Mutations in a minibinder against (S)-2-haloacid dehalogenase

The binder covered a largely helical surface of (S)-2-haloacid dehalogenase from Pseudomonadota, where aromatic and aliphatic side chains lay among basic ones. The starting design was a 69-residue minibinder with four helices. All structures and binding effects described here were predicted by computation, not measured.

Target sequence: MKTGISAAAWASCSLLSAAAISGGDGAAKIKAIVFDAFPIFDPRPIFGLVKATFPDNPSFGSKWFSKIFAYTWLRTNGNRYVDFPRVIEQALAFTAKDQKVSMTPEQRDQLLGVWQMLKIWPDVAGALDELDRLGVRKAFLSNFTEQMLRANARNSGIEDRFEYLSTDRAGVYKPDPRAYQLGIDHLGVSKNNMAFCAFAAWDAAGASWFGYPTVWVNRLKFAPENLDAAEIVEGQGMETLVDFVENRLRA

Starting binder: SKYRNPDVDVSEEAWDVMDDYYDDLEDWLKNGGSPKELQDILDEYQDTEEYDEDWDVMFVYDGQGDAFR

Modelled complex:
């Protein structure tokens, strides 16, 4: 059997033809998009505040976030779930101790609090307007709790623009397939009609393994992961997501 | 300033914006500022072209984003 990428205007991989499973003119229309938090919410203020708090420890922020992600993976793999605010707090405490940094209760509260004070990236508002014009449903699908997602959405003036799915509802973290299953269960849309919008390459890989058409908004310009994921559409901003959805409508 | 990375190739204007941003954050930390005041600082700088383009390069090059690898 042969599968091929027909006349798609952008990134596609074709070694075979016959079935219209991929490529531009045979690809399924996108009816809904599920988003990680970070293609929408700019995390840089968290790192800014960390750097100002601990200027003599320039790696503190990256170590904190790395520990957060590691804890989400460990707690899912080990079946020892706690919610994301608890992971953030425990990773902060570990990072301060590991870096031999004294942290006052006030500094701790400030660093935890900034996670609810995020704003959207500059290209997001225009992209949301275009997606609304195209008639697609939009939902968060994120490790953030629903409370965290809504707080940042209110802070950004976009609370009424999304439906809200937290992996907390499943008691697991990405890239566990039960996390991605929440999108199917909530929206009632086939995997092939639902795009996943990723920020991190490993999340793009996890969503692709699960079967979502995946757009990786690679704002940080990192290399893709070597995780044998299916084809992932990559770009550096929301234009890539909007173009992907439009191209699927024209097919 | 102590926040500049001499190995990052951005404009002097971008470095000046970064210096002002961190001065405001340090003052806020020192004075025990409110969440509202922090939000005002974040809002002021996140709308600048320098924050968006050159600061993004500095963020990645300075290693802050490595956690997202």
């Amino acid at each position: 059997m042969k599968t091929g990428i027909s006349a798609a205007a952008w990134a596609s991989c074709s070694l075979l033809s016959a079935a219209a499973i991929s490529g531009g003119d045979g690809a399924a229309k996108i009816k809904a998009i599920v988003f990680d938090a970070f293609p929408i919410f700019d995390p840089r203020p968290i790192f800014g505040l960390v750097k100002a708090t601990f200027p003599d420890n320039p790696s503190f922020g990256s170590k904190w976030f790395s520990k957060i992600f590691a804890y989400t993976w460990l707690r899912t793999n080990g079946n020892r779930y706690v919610d994301f605010p608890r992971v953030i707090e425990q990773a902060l405490a570990f990072t301060a101790k590991d870096q031999k940094v004294s942290m006052t209760p006030e500094q701790r509260d400030q660093l935890l609090g900034v996670w609810q004070m995020l704003k959207i990236w500059p290209d997001v508002a225009g992209a949301l307007d275009e997606l609304d014009r195209l008639g697609v449903r939009k939902a968060f699908l994120s490790n953030f709790t629903e409370q965290m997602l809504r707080a940042n959405a209110r802070n950004s003036g976009i609370e009424d623009r999304f439906e809200y799915l937290s992996t907390d509802r499943a008691g697991v973290y990405k890239p566990d397939p039960r996390a991605y299953q929440l999108g199917i269960d909530h929206l009632g849309v086939s995997k092939n009609n639902m795009a996943f919008c990723a920020f991190a390459a490993w999340d793009a890989a996890g969503a692709s393994w699960f079967g979502y058409p995946t757009v990786w908004v690679n704002r940080l310009k990192f290399a893709p992961e070597n995780l044998d994921a299916a084809e992932i559409v990559e770009g550096q901003g929301m234009e890539t997501l909007v173009d992907f959805v439009e191209n699927r409508l024209r097919a | 300033s102590k926040y500049r990375n001499p190995d990052v190739d951005v404009s002097e204007e971008a470095w000046d914006v970064m210096d002002d941003y961190y001065d405001d954050l340090e003052d806020w930390l020192k004075n025990g500022g409110s969440p509202k005041e922090l939000q005002d600082i974040l809002d002021e700088y996140q709308d600048t072209e320098e924050y968006d383009e050159d600061w993004d390069v500095m963020f990645v090059y300075d290693g802050q984003g490595d956690a997202f690898r």

Each trial mutated the running best, initially the starting design, and was compared with it.

Trial 1. R69W replaced the binder's C-terminal arginine, which lay against the target's Phe222. Predicted affinity decreased. The tryptophan only grazed the target's Ser66, Trp202 and Glu225, and binder Asp62 lost its salt bridge to target Lys51. The bulky ring apparently found no snug site.

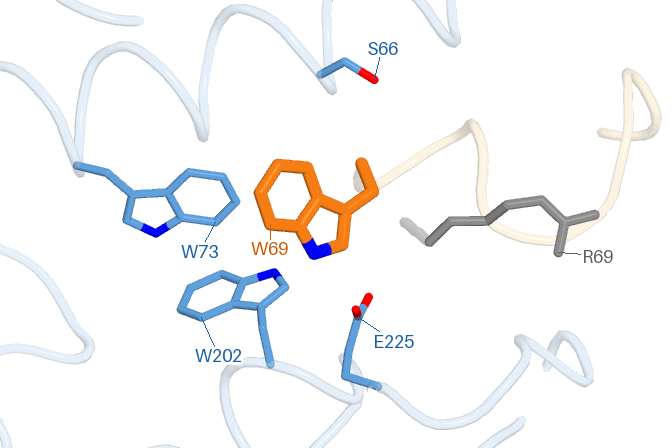
R69W near target Ser66, Trp73, Trp202 and Glu225, with the old binder laid onto the new pose (old side chain gray, new orange, target residues blue). Only one of the repeated predictions is pictured each time, with dashes for its possible hydrogen bonds; some don't hold up in repeat predictions, and the text doesn't count them.

Trial 2. Y22N changed a helix 1 tyrosine that rested on the target's Gly48, Lys51 and Ala52. The result was a large decrease in predicted affinity. Asparagine made only marginal contact with Gly48 and Ala52. Such small residues leave a flat patch that a ring can cover, probably better than a short amide can.

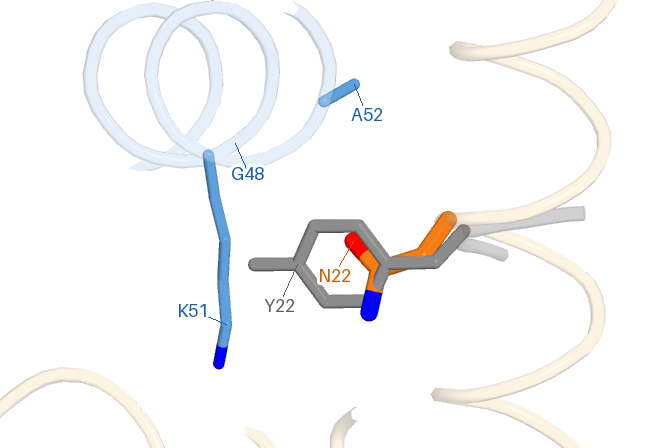
Y22N with target Gly48, Lys51 and Ala52.

Trial 3. K2I/Y22S altered the same tyrosine and the binder's loop residue Lys2, which touched target Pro55. Predicted affinity fell sharply, and the complex could not be modelled with confidence. Losing the ring may again have been responsible, although the mutations were not separated.

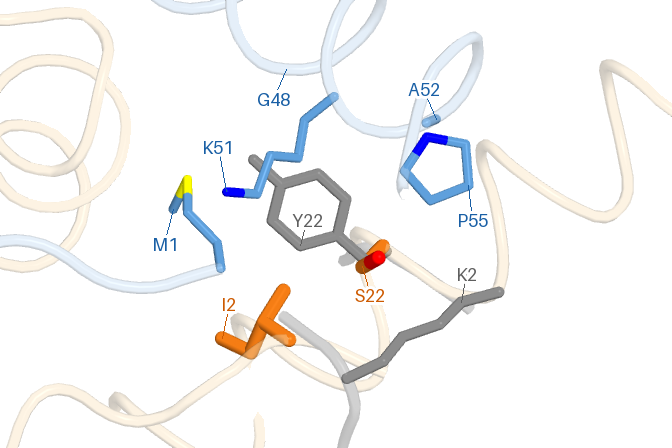
Y22S and K2I with target Met1, Gly48, Lys51, Ala52 and Pro55.

Trial 4. Y22T/F68Y combined another replacement of that tyrosine with a change in helix 4, where Phe68 sat among the target's Phe38, Pro43, Phe47, Phe65, Phe69, Phe199 and Leu220. Predicted affinity decreased greatly. No reliable binding arrangement emerged. Either the missing ring or a hydroxyl added to this oily pocket could have contributed.

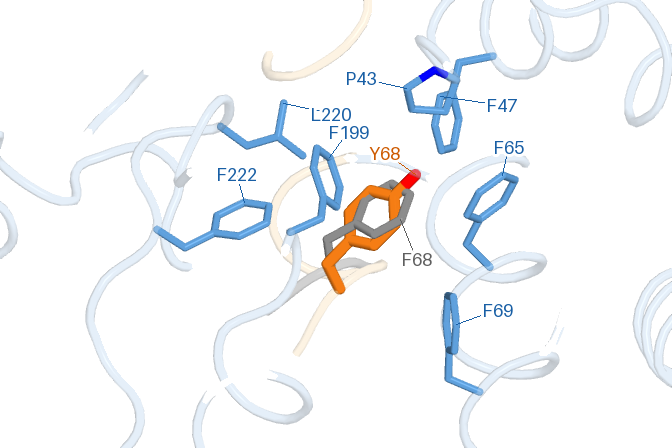
F68Y with target Pro43, Phe47, Phe65, Phe69, Phe199, Leu220 and Phe222.

Trial 5. D43Q neutralized a helix 2 aspartate that formed a salt bridge with the target's Lys119. A decrease in predicted affinity followed. Glutamine lay against the lysine and hydrogen-bonded to it, but binder Asp52 lost its salt bridge to target Arg44. A neutral amide seemed an incomplete substitute for the negative charge.

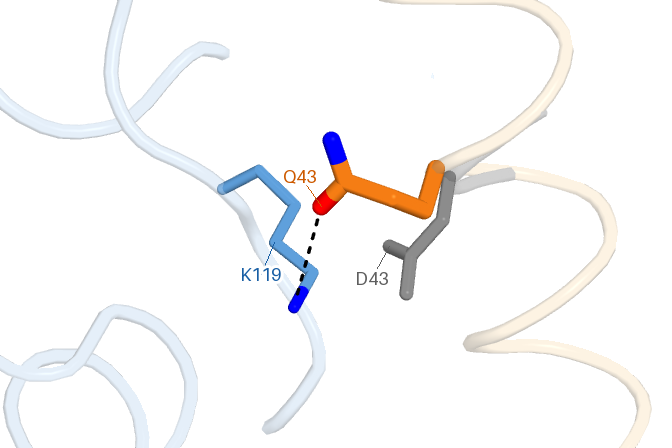
D43Q with target Lys119.

Trial 6. L38I/D56E changed Leu38 in helix 2, which contacted the target's Met117, and Asp56 in helix 3, which had no steady partner. Predicted affinity dropped steeply. The binder's placement became uncertain, leaving no contacts to explain the result. Isoleucine branches near the backbone and suits helices less well than leucine, but its role was not isolated.

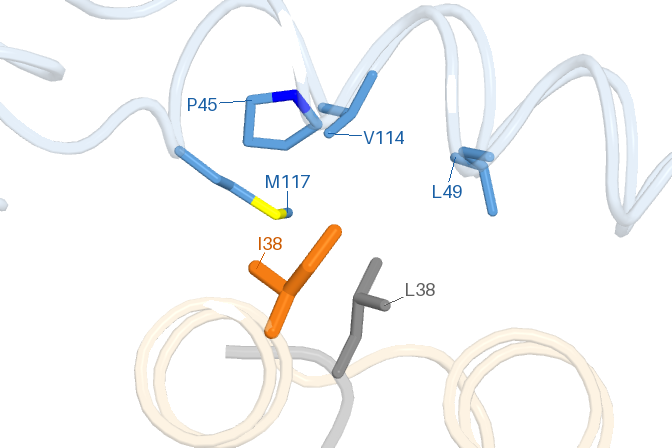
L38I with target Pro45, Leu49, Val114 and Met117.

Trial 7. L42F/R69Q replaced Leu42 in helix 2, which rested on target Pro45, and the terminal arginine beside target Phe222. Predicted affinity increased, and this design became the running best. The phenylalanine reached both Pro45 and Val114 on the target, while the glutamine made only glancing contacts. Binder Leu38 also gained target Leu49, and binder Phe68 gained Phe222. Fuller nonpolar packing was a plausible cause, though neither mutation was tested alone.

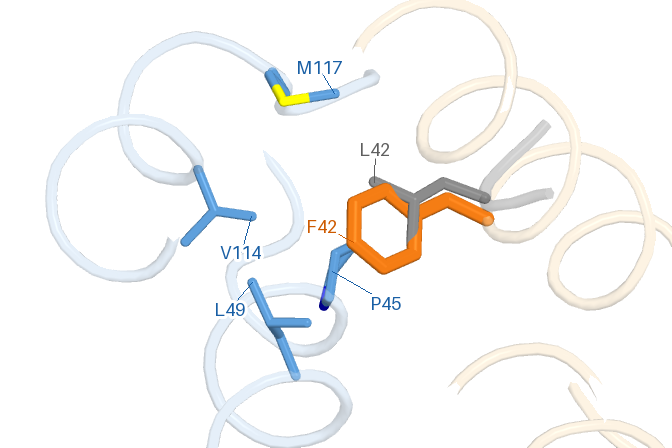
L42F with target Pro45, Leu49, Val114 and Met117.

Trial 8. Y3R/G32R placed arginines in two binder loops. Tyr3 had covered the target's Lys51, Ala52 and Pro55, whereas Gly32 had only brushed its Glu106. Predicted affinity decreased. Arg32 formed a salt bridge with Glu106, but Arg3 scarcely reached Lys51, and binder Lys2 left Pro55. The new ion pair may not have repaid the lost N-terminal packing.

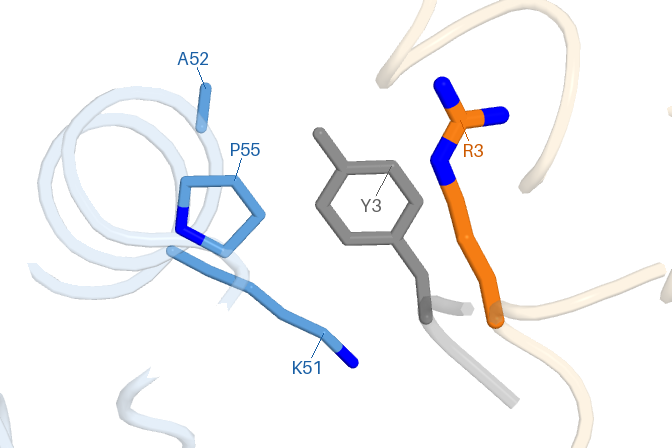
Y3R with target Lys51, Ala52 and Pro55.

Trial 9. W28F/P35R changed Trp28 in helix 1, which lay on the target's Leu49 and Gln110, and Pro35 in helix 2, which skimmed its Met117. The pair increased predicted affinity and was carried forward. The smaller phenylalanine only grazed Gln110, while the arginine settled against Met117. Arginine's long aliphatic stem may have covered the methionine better, but the credit could not be divided.

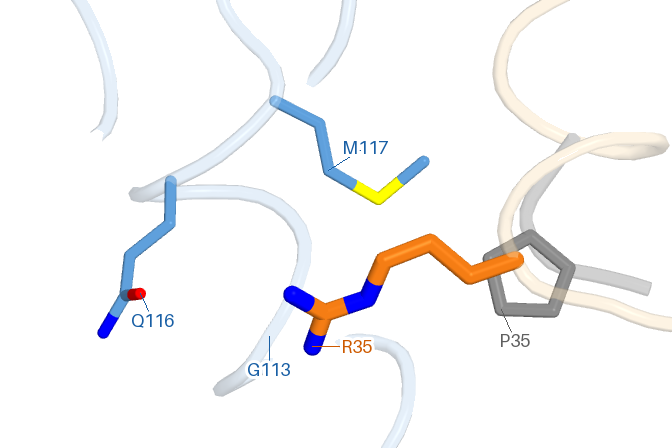
P35R with target Gly113, Gln116 and Met117.

Trial 10. D43F/Y51E replaced the aspartate paired with target Lys119 and a helix 3 tyrosine that packed against and hydrogen-bonded to target Asp42 and Arg44. Predicted affinity decreased substantially. The phenylalanine met the target's Met117, Leu118, Lys119 and Asn155, and binder Asp47 took over the salt bridge, but the glutamate found no lasting partner. Loss of the tyrosine's contacts, possibly with repulsion from Asp42, may have compounded the removal of the aspartate.

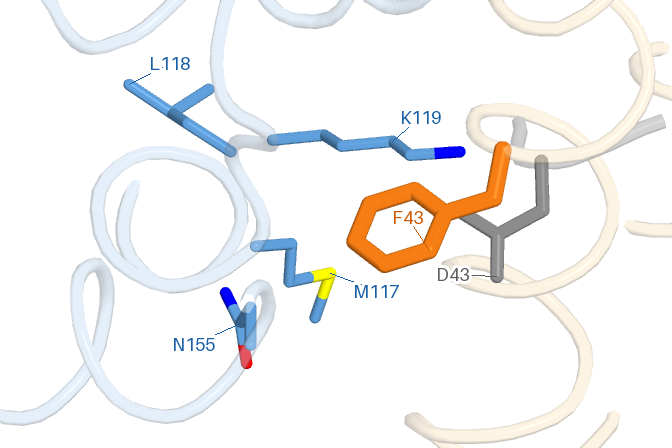
D43F with target Met117, Leu118, Lys119 and Asn155.

Trial 11. F68Y, now alone, added a hydroxyl to the binder ring enclosed by the target's phenylalanine-rich pocket. The decrease in predicted affinity was large. The tyrosine kept no steady contact with the target, and binder Tyr51 lost its hydrogen bonds to target Asp42 and Arg44. The pocket probably offered the hydroxyl neither room nor a partner.

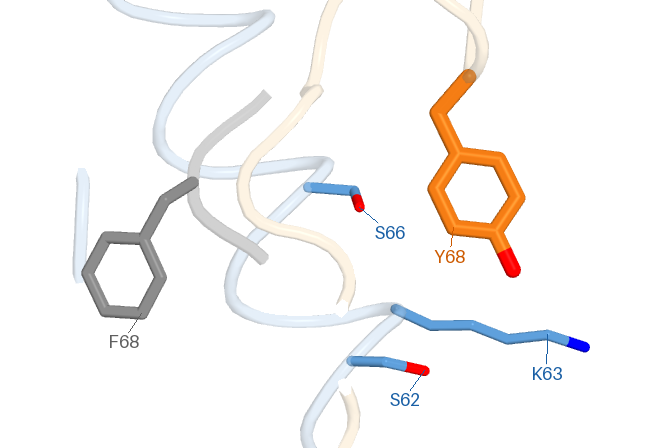
F68Y near target Ser62, Lys63 and Ser66, with the old binder laid onto the new pose.

Trial 12. Y3F/Q64Y changed binder Tyr3, then resting on target Lys51 and Pro55, and Gln64 in helix 4, which touched target Phe47 and Gly61 and hydrogen-bonded to the backbone of Pro58 and Ser62. Predicted affinity went down. Phe3 retained the packing and added target Ala52 and a backbone hydrogen bond to Lys51, whereas Tyr64 kept only Phe47. Hydrogen bonds lost there and at binder Tyr51 may have mattered, but the cause remained unresolved.

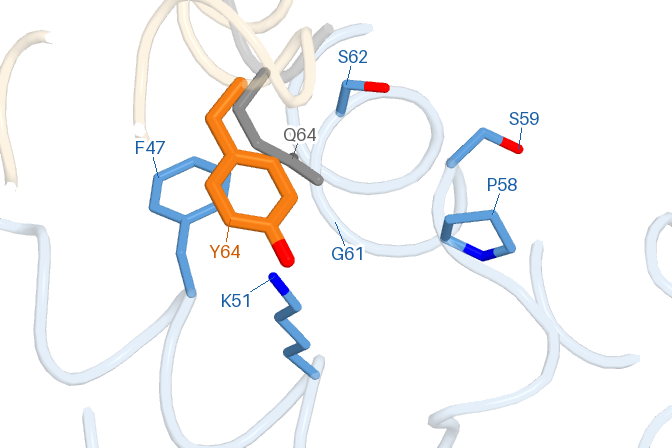
Q64Y with target Phe47, Lys51, Pro58, Ser59, Gly61 and Ser62.

Trial 13. D54Y replaced a helix 3 aspartate that had only fleeting contact with the target's Arg44. Predicted affinity rose, making this the running best. The tyrosine itself just brushed target Lys51. Elsewhere, binder Leu25 and Leu29 gained packing on target Leu49 and binder Gln46 hydrogen-bonded to target Asp42, while binder Tyr22 and Tyr51 lost some contacts. The benefit may have been indirect, as the new ring's contacts did not explain it.

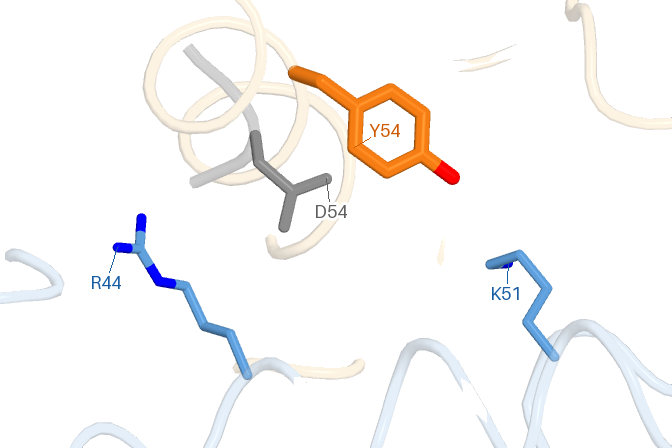
D54Y with target Arg44 and Lys51.

Trial 14. Y21H/L38R altered Tyr21 in helix 1, at the fringe of the target's Pro45 and Gly48, and binder Leu38, which packed against target Leu49 and Met117. Predicted affinity declined steeply. The histidine made no steady contact, the arginine kept only Met117, and binder Leu25 also lost Leu49. A charge beside this nonpolar patch was a possible cause, though the histidine may have shared responsibility.

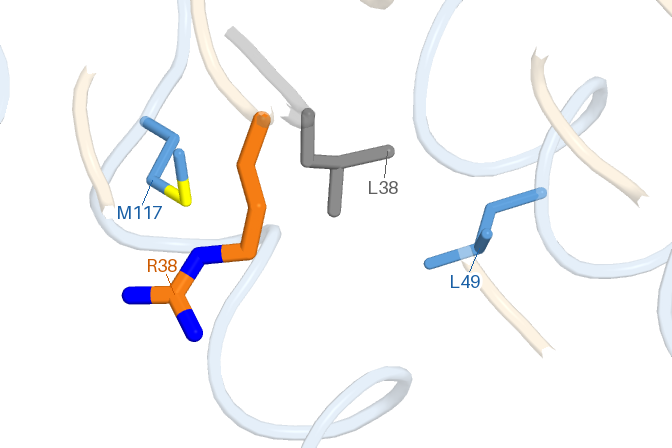
L38R with target Leu49 and Met117.

Trial 15. Y22F/Q64Y removed the hydroxyl from the binder ring on target Gly48 and Lys51, and replaced the glutamine contacting target Phe47, Pro58 and Ser62. Predicted affinity was essentially unchanged, so the running best stayed. Phe22 preserved both contacts, suggesting that the ring mattered more than its hydroxyl. Tyr64 lay on Phe47 and hydrogen-bonded to Lys51 and the Pro58 backbone.

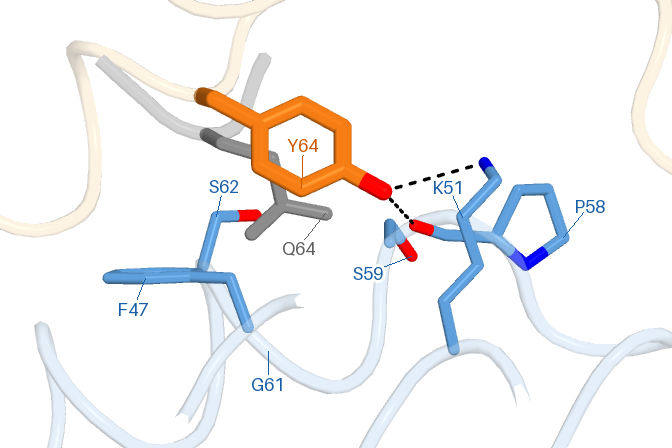
Q64Y with target Phe47, Lys51, Pro58, Ser59, Gly61 and Ser62.

Trial 16. E37D/Q64Y paired the same glutamine replacement with a shortening of Glu37 in helix 2, which had no regular target contact. Predicted affinity again held about level, and neither mutation was kept. Asp37 remained unengaged, while Tyr64 retained target Phe47 and the bond to Pro58. Tyrosine thus appeared tolerable here, hinting that Y3F or the different background contributed to the decrease in trial 12.

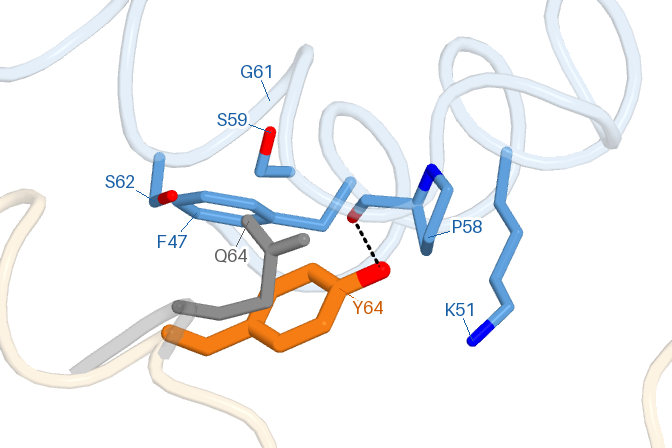
Q64Y with target Phe47, Lys51, Pro58, Ser59, Gly61 and Ser62.

The best design overall came from trial 13 and carried W28F/P35R/L42F/D54Y/R69Q. Its predicted affinity was far higher than that of the starting design, and its interface was modelled with confidence.

Final binder: SKYRNPDVDVSEEAWDVMDDYYDDLEDFLKNGGSRKELQDIFDEYQDTEEYDEYWDVMFVYDGQGDAFQ

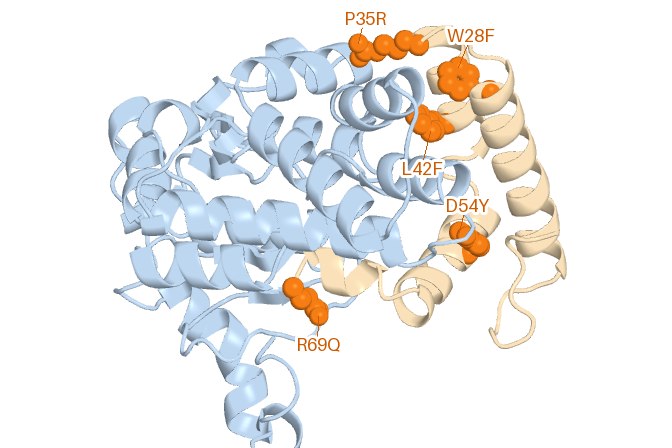
The final complex, with the target pale blue, the binder pale orange and side chains differing from the start as orange spheres.

The predictions favored a binder with phenylalanine at position 68 in the target's aromatic pocket, a ring at 22 over target Gly48 and Lys51, and an acid at 43 facing target Lys119. Tyrosine at 54 helped, for unclear reasons. Less certain evidence, from paired mutations, supported keeping binder Tyr3, Leu38 and Tyr51, and adopting L42F/R69Q and W28F/P35R, which extended packing over the target's Val114 and Met117. The changes to avoid were a hydroxyl on the ring at 68, small polar residues at 22, loss of the charge at 43, tryptophan at 69 and, tentatively, charged side chains at 3, 38 or 51.